Substitutions in a minibinder against a DUF1905 domain-containing protein

The target was a DUF1905 domain-containing protein from Cytophagales, and the sequence used may represent one domain of it.

Target sequence: MLELFNAQVILVKFPGKGGWTYAPVGELPFKPKTHFGVLKVRGRLDEVALDGAHLMPMGKGARFLPVNAALRKKLGKQAGDTVHLQLFAVEEPTAMTVSLDDFVECLADAPAAFHRFEALAPAQQRQWLGWVAAADTEEQQVARVETAVLLLAEGGKVPLG

The site combined strands and loops rich in aromatic and other nonpolar residues with a helical region bearing both valines and acidic side chains. The binder was a helical minibinder of 65 residues.

Starting sequence: MTREEKIKEIRRALRLSLIFFRRMAAEYDEGELLALKERFIEEQKRKYPGASEEDIRQVLEDYLQ

Here is the predicted structure of the unmutated complex.
């Protein structure tokens, strides 16, 4: 498991109503392959374990960790305070799954594609979903859905590969 | 093209990205979502340079209601 970050940082609050608190992390040693550049991580803030945490992009390759109210309560800390942040990459992050409901929602603005898809046998519907799910990245999944909408509207078949 | 027509086109193009954003964002409270929304908008501006920031924001806000 690759260690991404291990240092003391000062928690920062964005000024204004509805502001939020975050831990700045800086640049990572690699570029994540996720749709938004968001990276699932594990680790700790001081003695508090992080579960289900994500590093968010901050521009120019920098990342940050949102530190929600529950974490701040457990830490007994707030913006301006120093924390020890240790982070590891989650090995082989799971791509998001496009469900049948998700795919049908994507057809909401494409009536011809929707009509064609709803008329398909379930096995044919699963072939479309399988092709979308086989994409290597979330960005490629989005591109495959866009392609599927066009092909469905034209009466095309699921692409090979 | 009218703004209404532009909004429909952007909504179509962003639909799956919006679905993924909503799932991920469910783990964060409203205050934490501000940065995530701004990052999402910046990424969509890069992917779709013909779409204005205002229109992308409108589509996102409507979807998350």
């Amino acid at each position: 498991m690759l260690e991404l970050f291990n240092a003391q940082v000062i928690l920062v609050k964005f000024p204004g109503k509805g502001g939020w608190t975050y831990a700045p992390v800086g640049e990572l040693p690699f570029k994540p392959k996720t749709h938004f550049g968001v990276l699932k991580v594990r680790g700790r803030l001081d003695e508090v374990a992080l579960d289900g945490a994500h590093l968010m992009p901050m521009g120019k390759g920098a990342r940050f960790l949102p530190v929600n109210a529950a974490l701040r309560k457990k830490l007994g800390k707030q913006a301006g305070d120093t924390v020890h942040l240790q982070l590891f990459a989650v090995e082989e992050p799971t791509a998001m799954t496009v469900s049948l409901d998700d795919f049908v929602e994507c057809l909401a603005d494409a009536p011809a594609a929707f009509h064609r898809f709803e008329a398909l046998a379930p096995a044919q519907q699963r072939q479309w979903l399988g092709w979308v799910a086989a994409a290597d990245t979330e960005e490629q999944q989005v591109a495959r859905v866009e392609t599927a909408v066009l092909l469905l509207a034209e009466g095309g078949k699921v692409p090979l590969g | 093209m009218t703004r209404e027509e532009k909004i429909k086109e952007i909504r179509r193009a962003l639909r799956l990205s919006l679905i993924f954003f909503r799932r991920m964002a469910a783990e964060y409270d409203e205050g934490e979502l501000l940065a995530l929304k701004e990052r999402f908008i910046e990424e969509q501006k890069r992917k779709y340079p013909g779409a204005s920031e205002e229109d992308i924001r409108q589509v996102l806000e409507d979807y998350l209601q």

In each round, a script made one substitution in the best design so far, called the reference. All structures and effects on binding came from computation rather than experiment.

1. G to F at position 31, in the binder's second helix, made the design more likely to bind, by the model. The starting design could not be placed reliably on the target, whereas the new ring settled against target F14, W20, Y22, F64 and P66. This largely aromatic patch probably gave phenylalanine an anchorage that glycine, lacking a side chain, could not use. The variant became the reference.

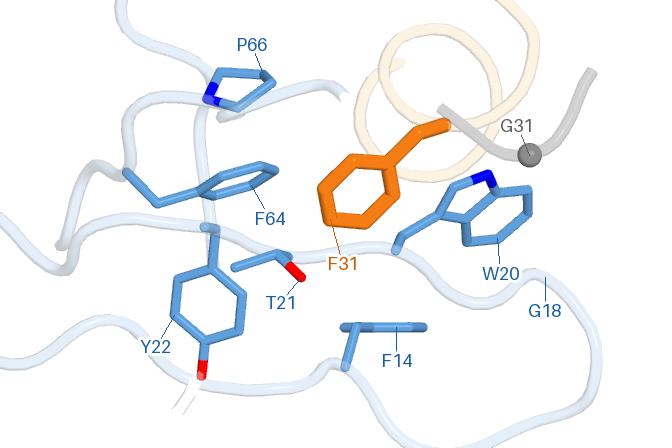
G to F at binder position 31, with the old residue in gray, the new in orange and target residues, including F14, W20, Y22, F64 and P66, in blue. Throughout, dashed lines are the polar contacts of just the one model drawn; the text follows the consensus of the predictions, so the two can differ.

2. K to R at position 8, in the first helix, left computed binding about the same. Lysine had made no lasting target contact, and arginine only grazed target D109, while binder R22 lost its salt bridge to target E105. Exchanging positive residues at the margin of the interface apparently mattered little, and the reference was kept.

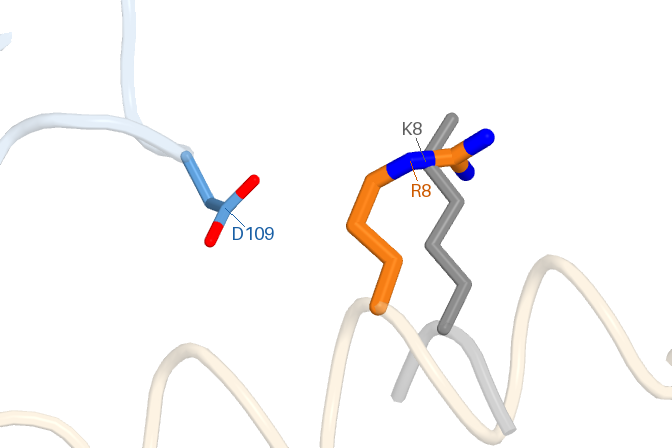
K to R at binder position 8, shown with target D109.

3. With F to S at position 31, predicted affinity decreased. Serine lay against target N68 instead of the aromatic patch, and binder E30 and L34 lost their respective contacts with target W20 and F14. New hydrogen bonds, from binder D29 to target N68 and binder E32 to target H54, seemed unable to make up for the missing ring. The reference retained F31.

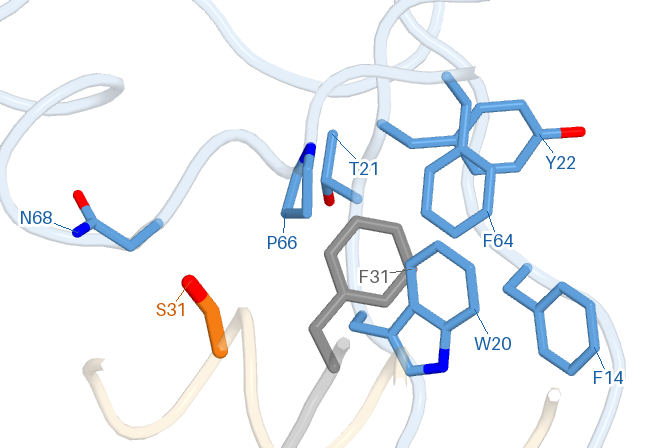
F to S at binder position 31, with target F14, W20, Y22, F64, P66 and N68.

4. F to N at position 20, in the first helix, gave a poorer predicted binder and was discarded. Phenylalanine had rested against target H35, M96 and V98, but asparagine only brushed target E138 and Q141. The small polar amide was probably a poor match for the mostly nonpolar surface the ring had covered.

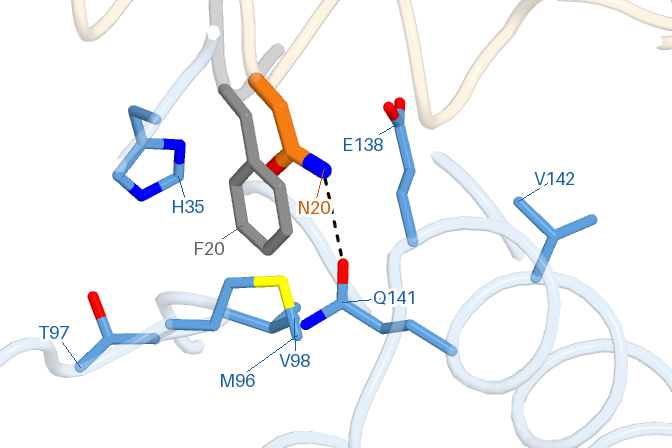
F to N at binder position 20, with target H35, M96, V98, E138 and Q141.

5. After Y to F at position 28, in the loop between the first two helices, the design was predicted to bind more tightly. Both rings contacted target V38, H54 and M56. Elsewhere, binder F20 gained contact with target F36 and binder M24 with target V38, while binder L16 traded target V98 for Q141. Removing the hydroxyl may have eased burial of the ring and let its neighbors settle. This design became the reference.

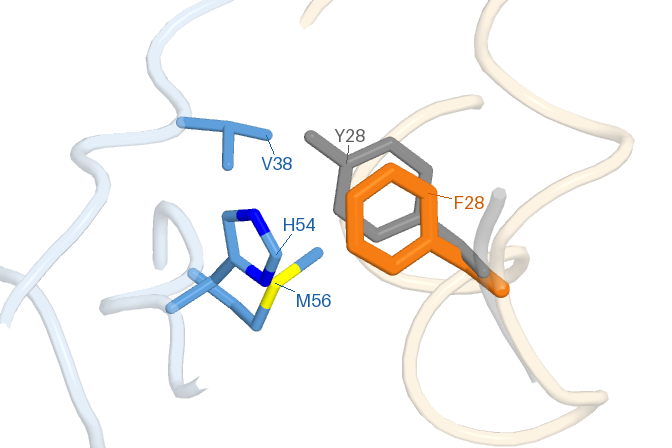
Y to F at binder position 28, with target V38, H54 and M56.

6. E to F at position 43, in the second helix, sent computed binding down. Glutamate had only skimmed target F36 and G37, whereas phenylalanine lay against target H35 and E139. Binder F20 shifted from target F36 to H35 and V142, and binder R39 left target G37. The added bulk may have disturbed the surrounding fit, and the substitution was not kept.

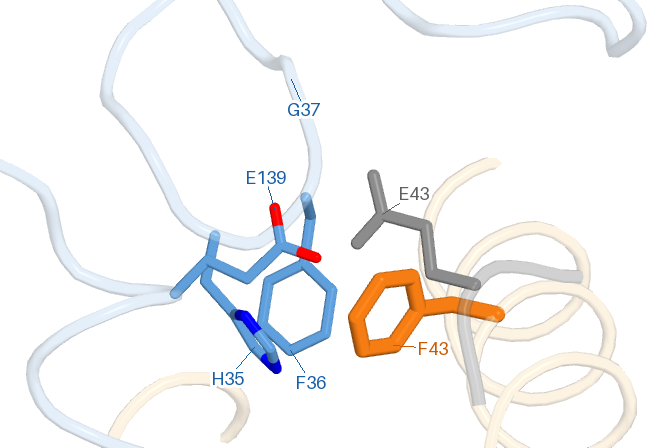
E to F at binder position 43, with target H35, F36, G37 and E139.

7. L to I at position 16, in the first helix, made the design less likely to bind, by the model. Both isomers touched target C106, V142 and V145, with isoleucine reaching V98 in place of Q141, and binder F20 again lost target F36. Branching nearer the backbone may have suited the helix or the local fit less well, although the contacts offered no clear explanation. Leucine stayed.

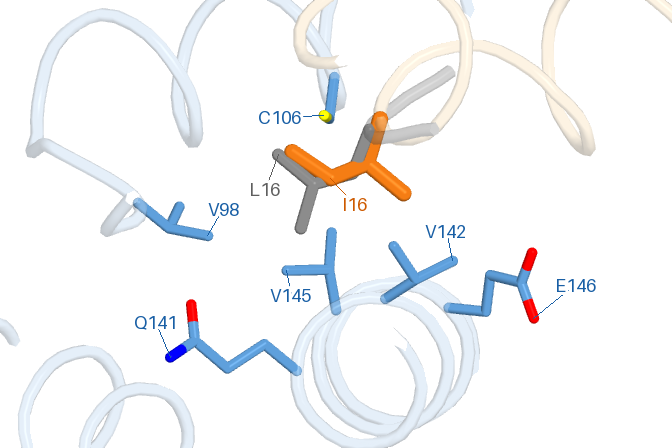
L to I at binder position 16, with target V98, C106, Q141, V142 and V145.

8. R to K at position 23, in the first helix, left predicted affinity essentially unchanged. Lysine preserved the salt bridge to target D102 but lacked arginine's hydrogen bond to the backbone of target T97. The charge therefore seemed to matter more than the hydrogen bond. The reference kept arginine.

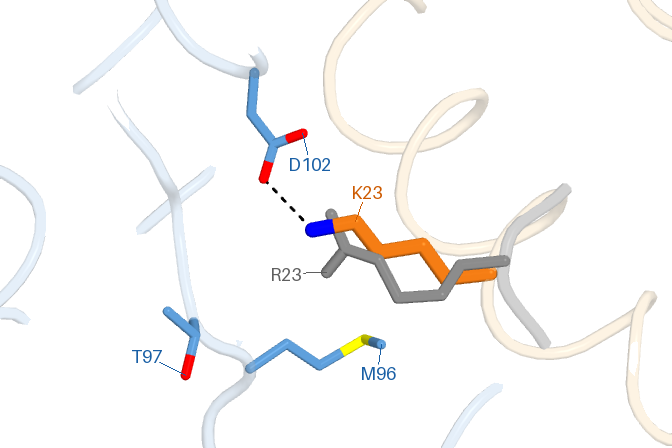
R to K at binder position 23, with target M96, T97 and D102.

9. F to S at position 31, now in the reference carrying F28, produced a far poorer predicted binder. As before, serine met target N68 rather than the aromatic patch, and binder E30 and L34 came away from target W20 and F14. Hydrogen bonds gained by binder D29 and E32 again appeared to be little compensation, and F31 remained.

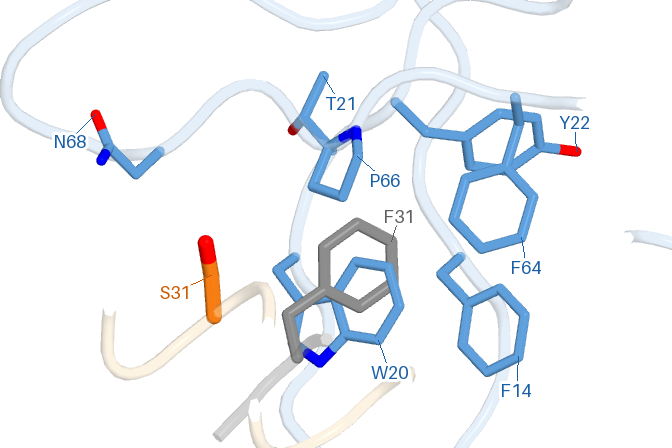
F to S at binder position 31, shown with target F14, W20, Y22, F64, P66 and N68.

10. With F to S at position 28, the design was predicted to bind more weakly and was set aside. The ring's contacts with target V38, H54 and M56 disappeared, and serine found no stable partner. Together with round 5, this suggested that the loop position benefited from a large ring, preferably one without a polar tip.

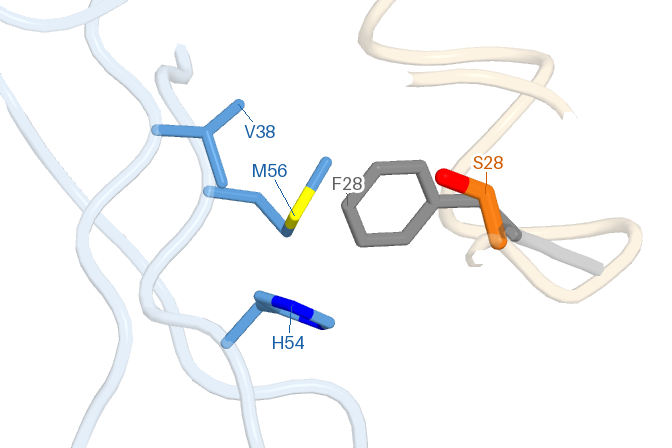
F to S at binder position 28, with target V38, H54 and M56.

11. R to E at position 23 decreased predicted affinity. Glutamate touched target M96, but it lost the hydrogen bond to target T97 and placed a negative charge beside target D102, formerly a salt-bridge partner. Since lysine had been tolerated, charge reversal was the likely cause. The reference was unchanged.

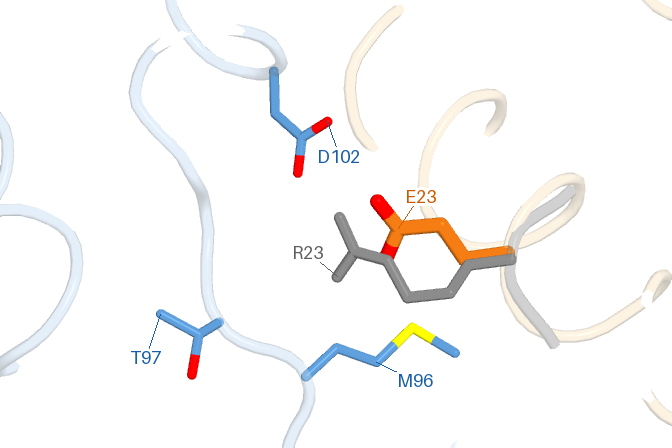
R to E at binder position 23, with target M96, T97 and D102.

12. After F to E at position 40, in the second helix, computed binding went down sharply. Phenylalanine had pressed against target F36, which glutamate scarcely reached, and binder L16, F20 and R39 also lost contacts. A carboxylate was presumably a poor partner for the target's ring, and the binder's own helix packing may have suffered too. Phenylalanine was retained.

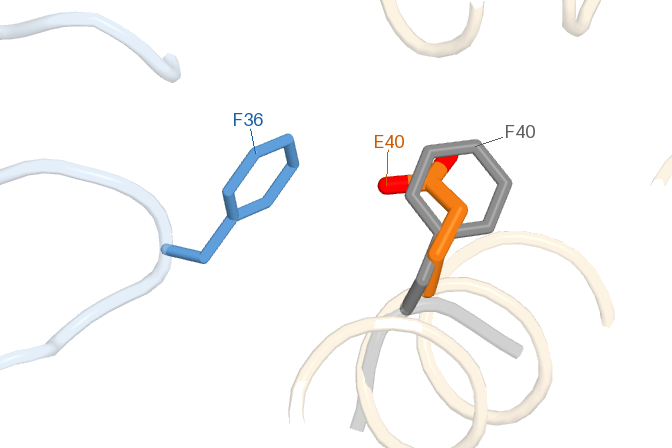
F to E at binder position 40, with target F36.

13. F to G at position 31, a return to the starting residue, made the design far less likely to bind, by the model. Glycine held no persistent contact with the target, and binder E30 and L34 again lost their contacts with target W20 and F14. Binder F28 evidently could not make up for the vacated aromatic patch, so the reference stood.

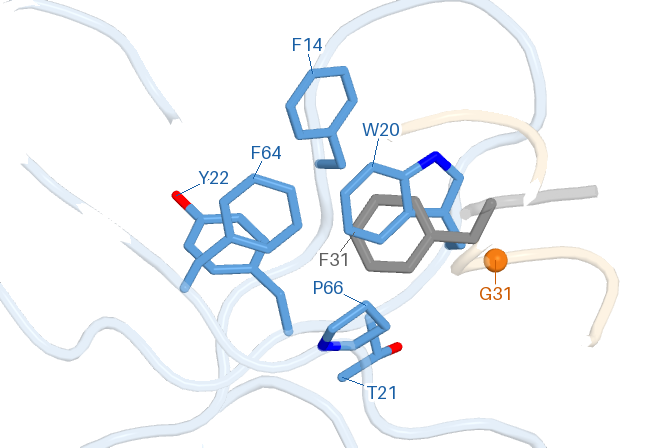
F to G at binder position 31, with target F14, W20, Y22, F64 and P66.

14. E to V at position 32, in the second helix, yielded a poorer predicted binder and was dropped. Valine contacted target M56 and P66 just as glutamate had, but binder F31 lost target Y22, binder E30 lost target W20 and binder F20 lost target F36. The branched side chain, less favorable in a helix, may have shifted the neighboring anchor.

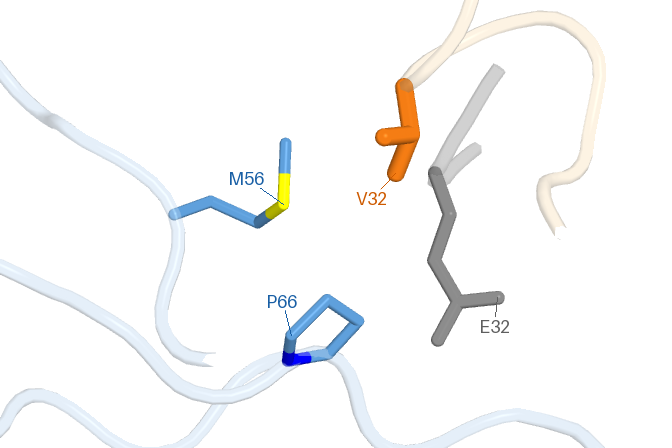
E to V at binder position 32, with target M56 and P66.

15. With R to E at position 39, in the second helix, predicted affinity increased. Arginine had lain against target F36, G37 and P57, with its positive charge close to that of target R63. Glutamate kept the contacts with F36 and P57 without that pairing of like charges, so relief of repulsion was a plausible explanation. Binder L16, M24 and E43 also gained contacts with target V98, M96 and F36, respectively, while binder R12 and F20 lost those with target D109 and E138. The variant was carried forward as the reference.

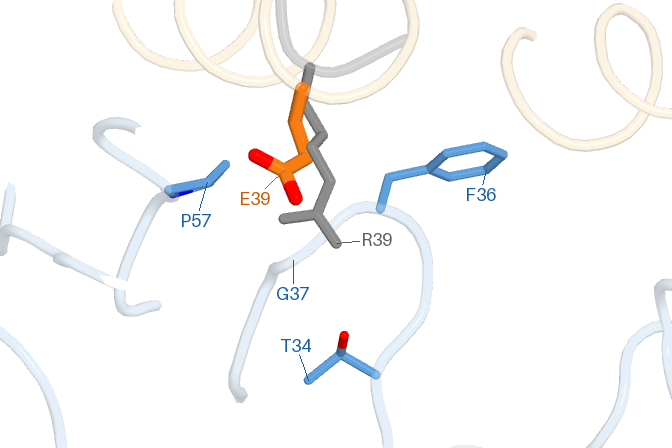
R to E at binder position 39, with target T34, F36, G37 and P57.

16. Following M to N at position 24, in the first helix, the design was predicted to bind much more weakly. Methionine had nestled among target H35, F36, V38 and M96, whereas asparagine made only glancing contact with F36 and M96. Binder F40 and E43 also lost target F36. The shorter, polar side chain probably could not fill the space between these target loops, and methionine was kept.

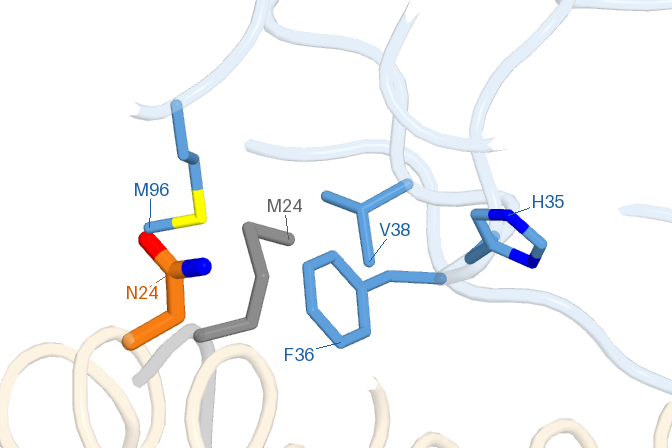
M to N at binder position 24, with target H35, F36, V38 and M96.

17. L to M at position 34, in the second helix, made no appreciable difference to computed binding. Both side chains rested on target F14 and W20, suggesting that either nonpolar shape could cover this part of the aromatic patch. The reference kept leucine.

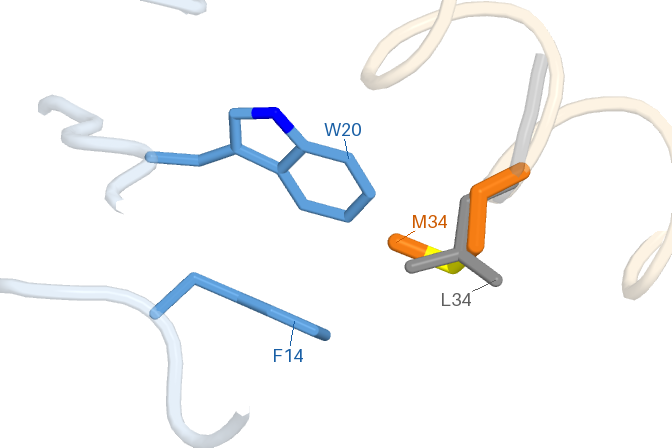
L to M at binder position 34, with target F14 and W20.

The best design overall came from round 15 and combined G to F at position 31, Y to F at position 28 and R to E at position 39. It was a far better predicted binder than the starting design, and its interface was modelled with confidence.

Final sequence: MTREEKIKEIRRALRLSLIFFRRMAAEFDEFELLALKEEFIEEQKRKYPGASEEDIRQVLEDYLQ

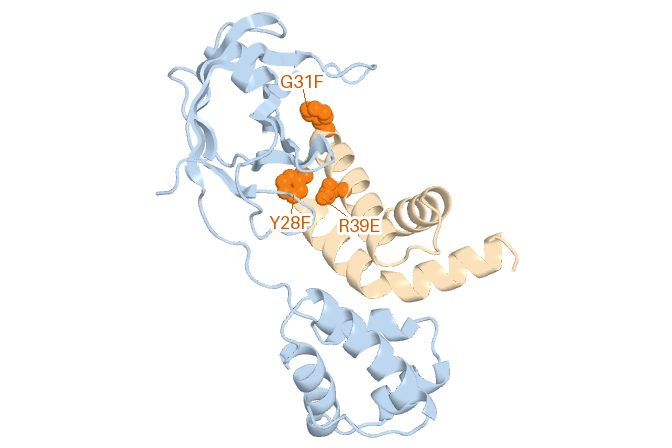
The final complex, with the target in pale blue, the binder in pale orange and the side chains that differ from the start as orange spheres.

Taken together, the predictions favored large nonpolar side chains at the main points of contact. Binder F31 occupied the target patch of F14, W20, Y22, F64 and P66, flanked by leucine or methionine at binder position 34. At binder position 28, phenylalanine suited target V38, H54 and M56 better than tyrosine or serine did. Binder F20, M24 and F40 gathered around target F36, while binder L16 covered target C106 and the nearby valines.

The predictions also favored complementary charge: arginine or lysine at binder position 23, opposite target D102, and glutamate at position 39, where arginine had approached target R63. Binder R11 and R15 formed modelled salt bridges with the target's acidic E105 and D109 patch, although neither was varied. The changes to avoid, by the model, were small or polar residues at binder positions 20, 24, 28 and 31, an acidic residue at 23 or 40, branching next to the backbone at 16 or 32, and a bulky ring at 43.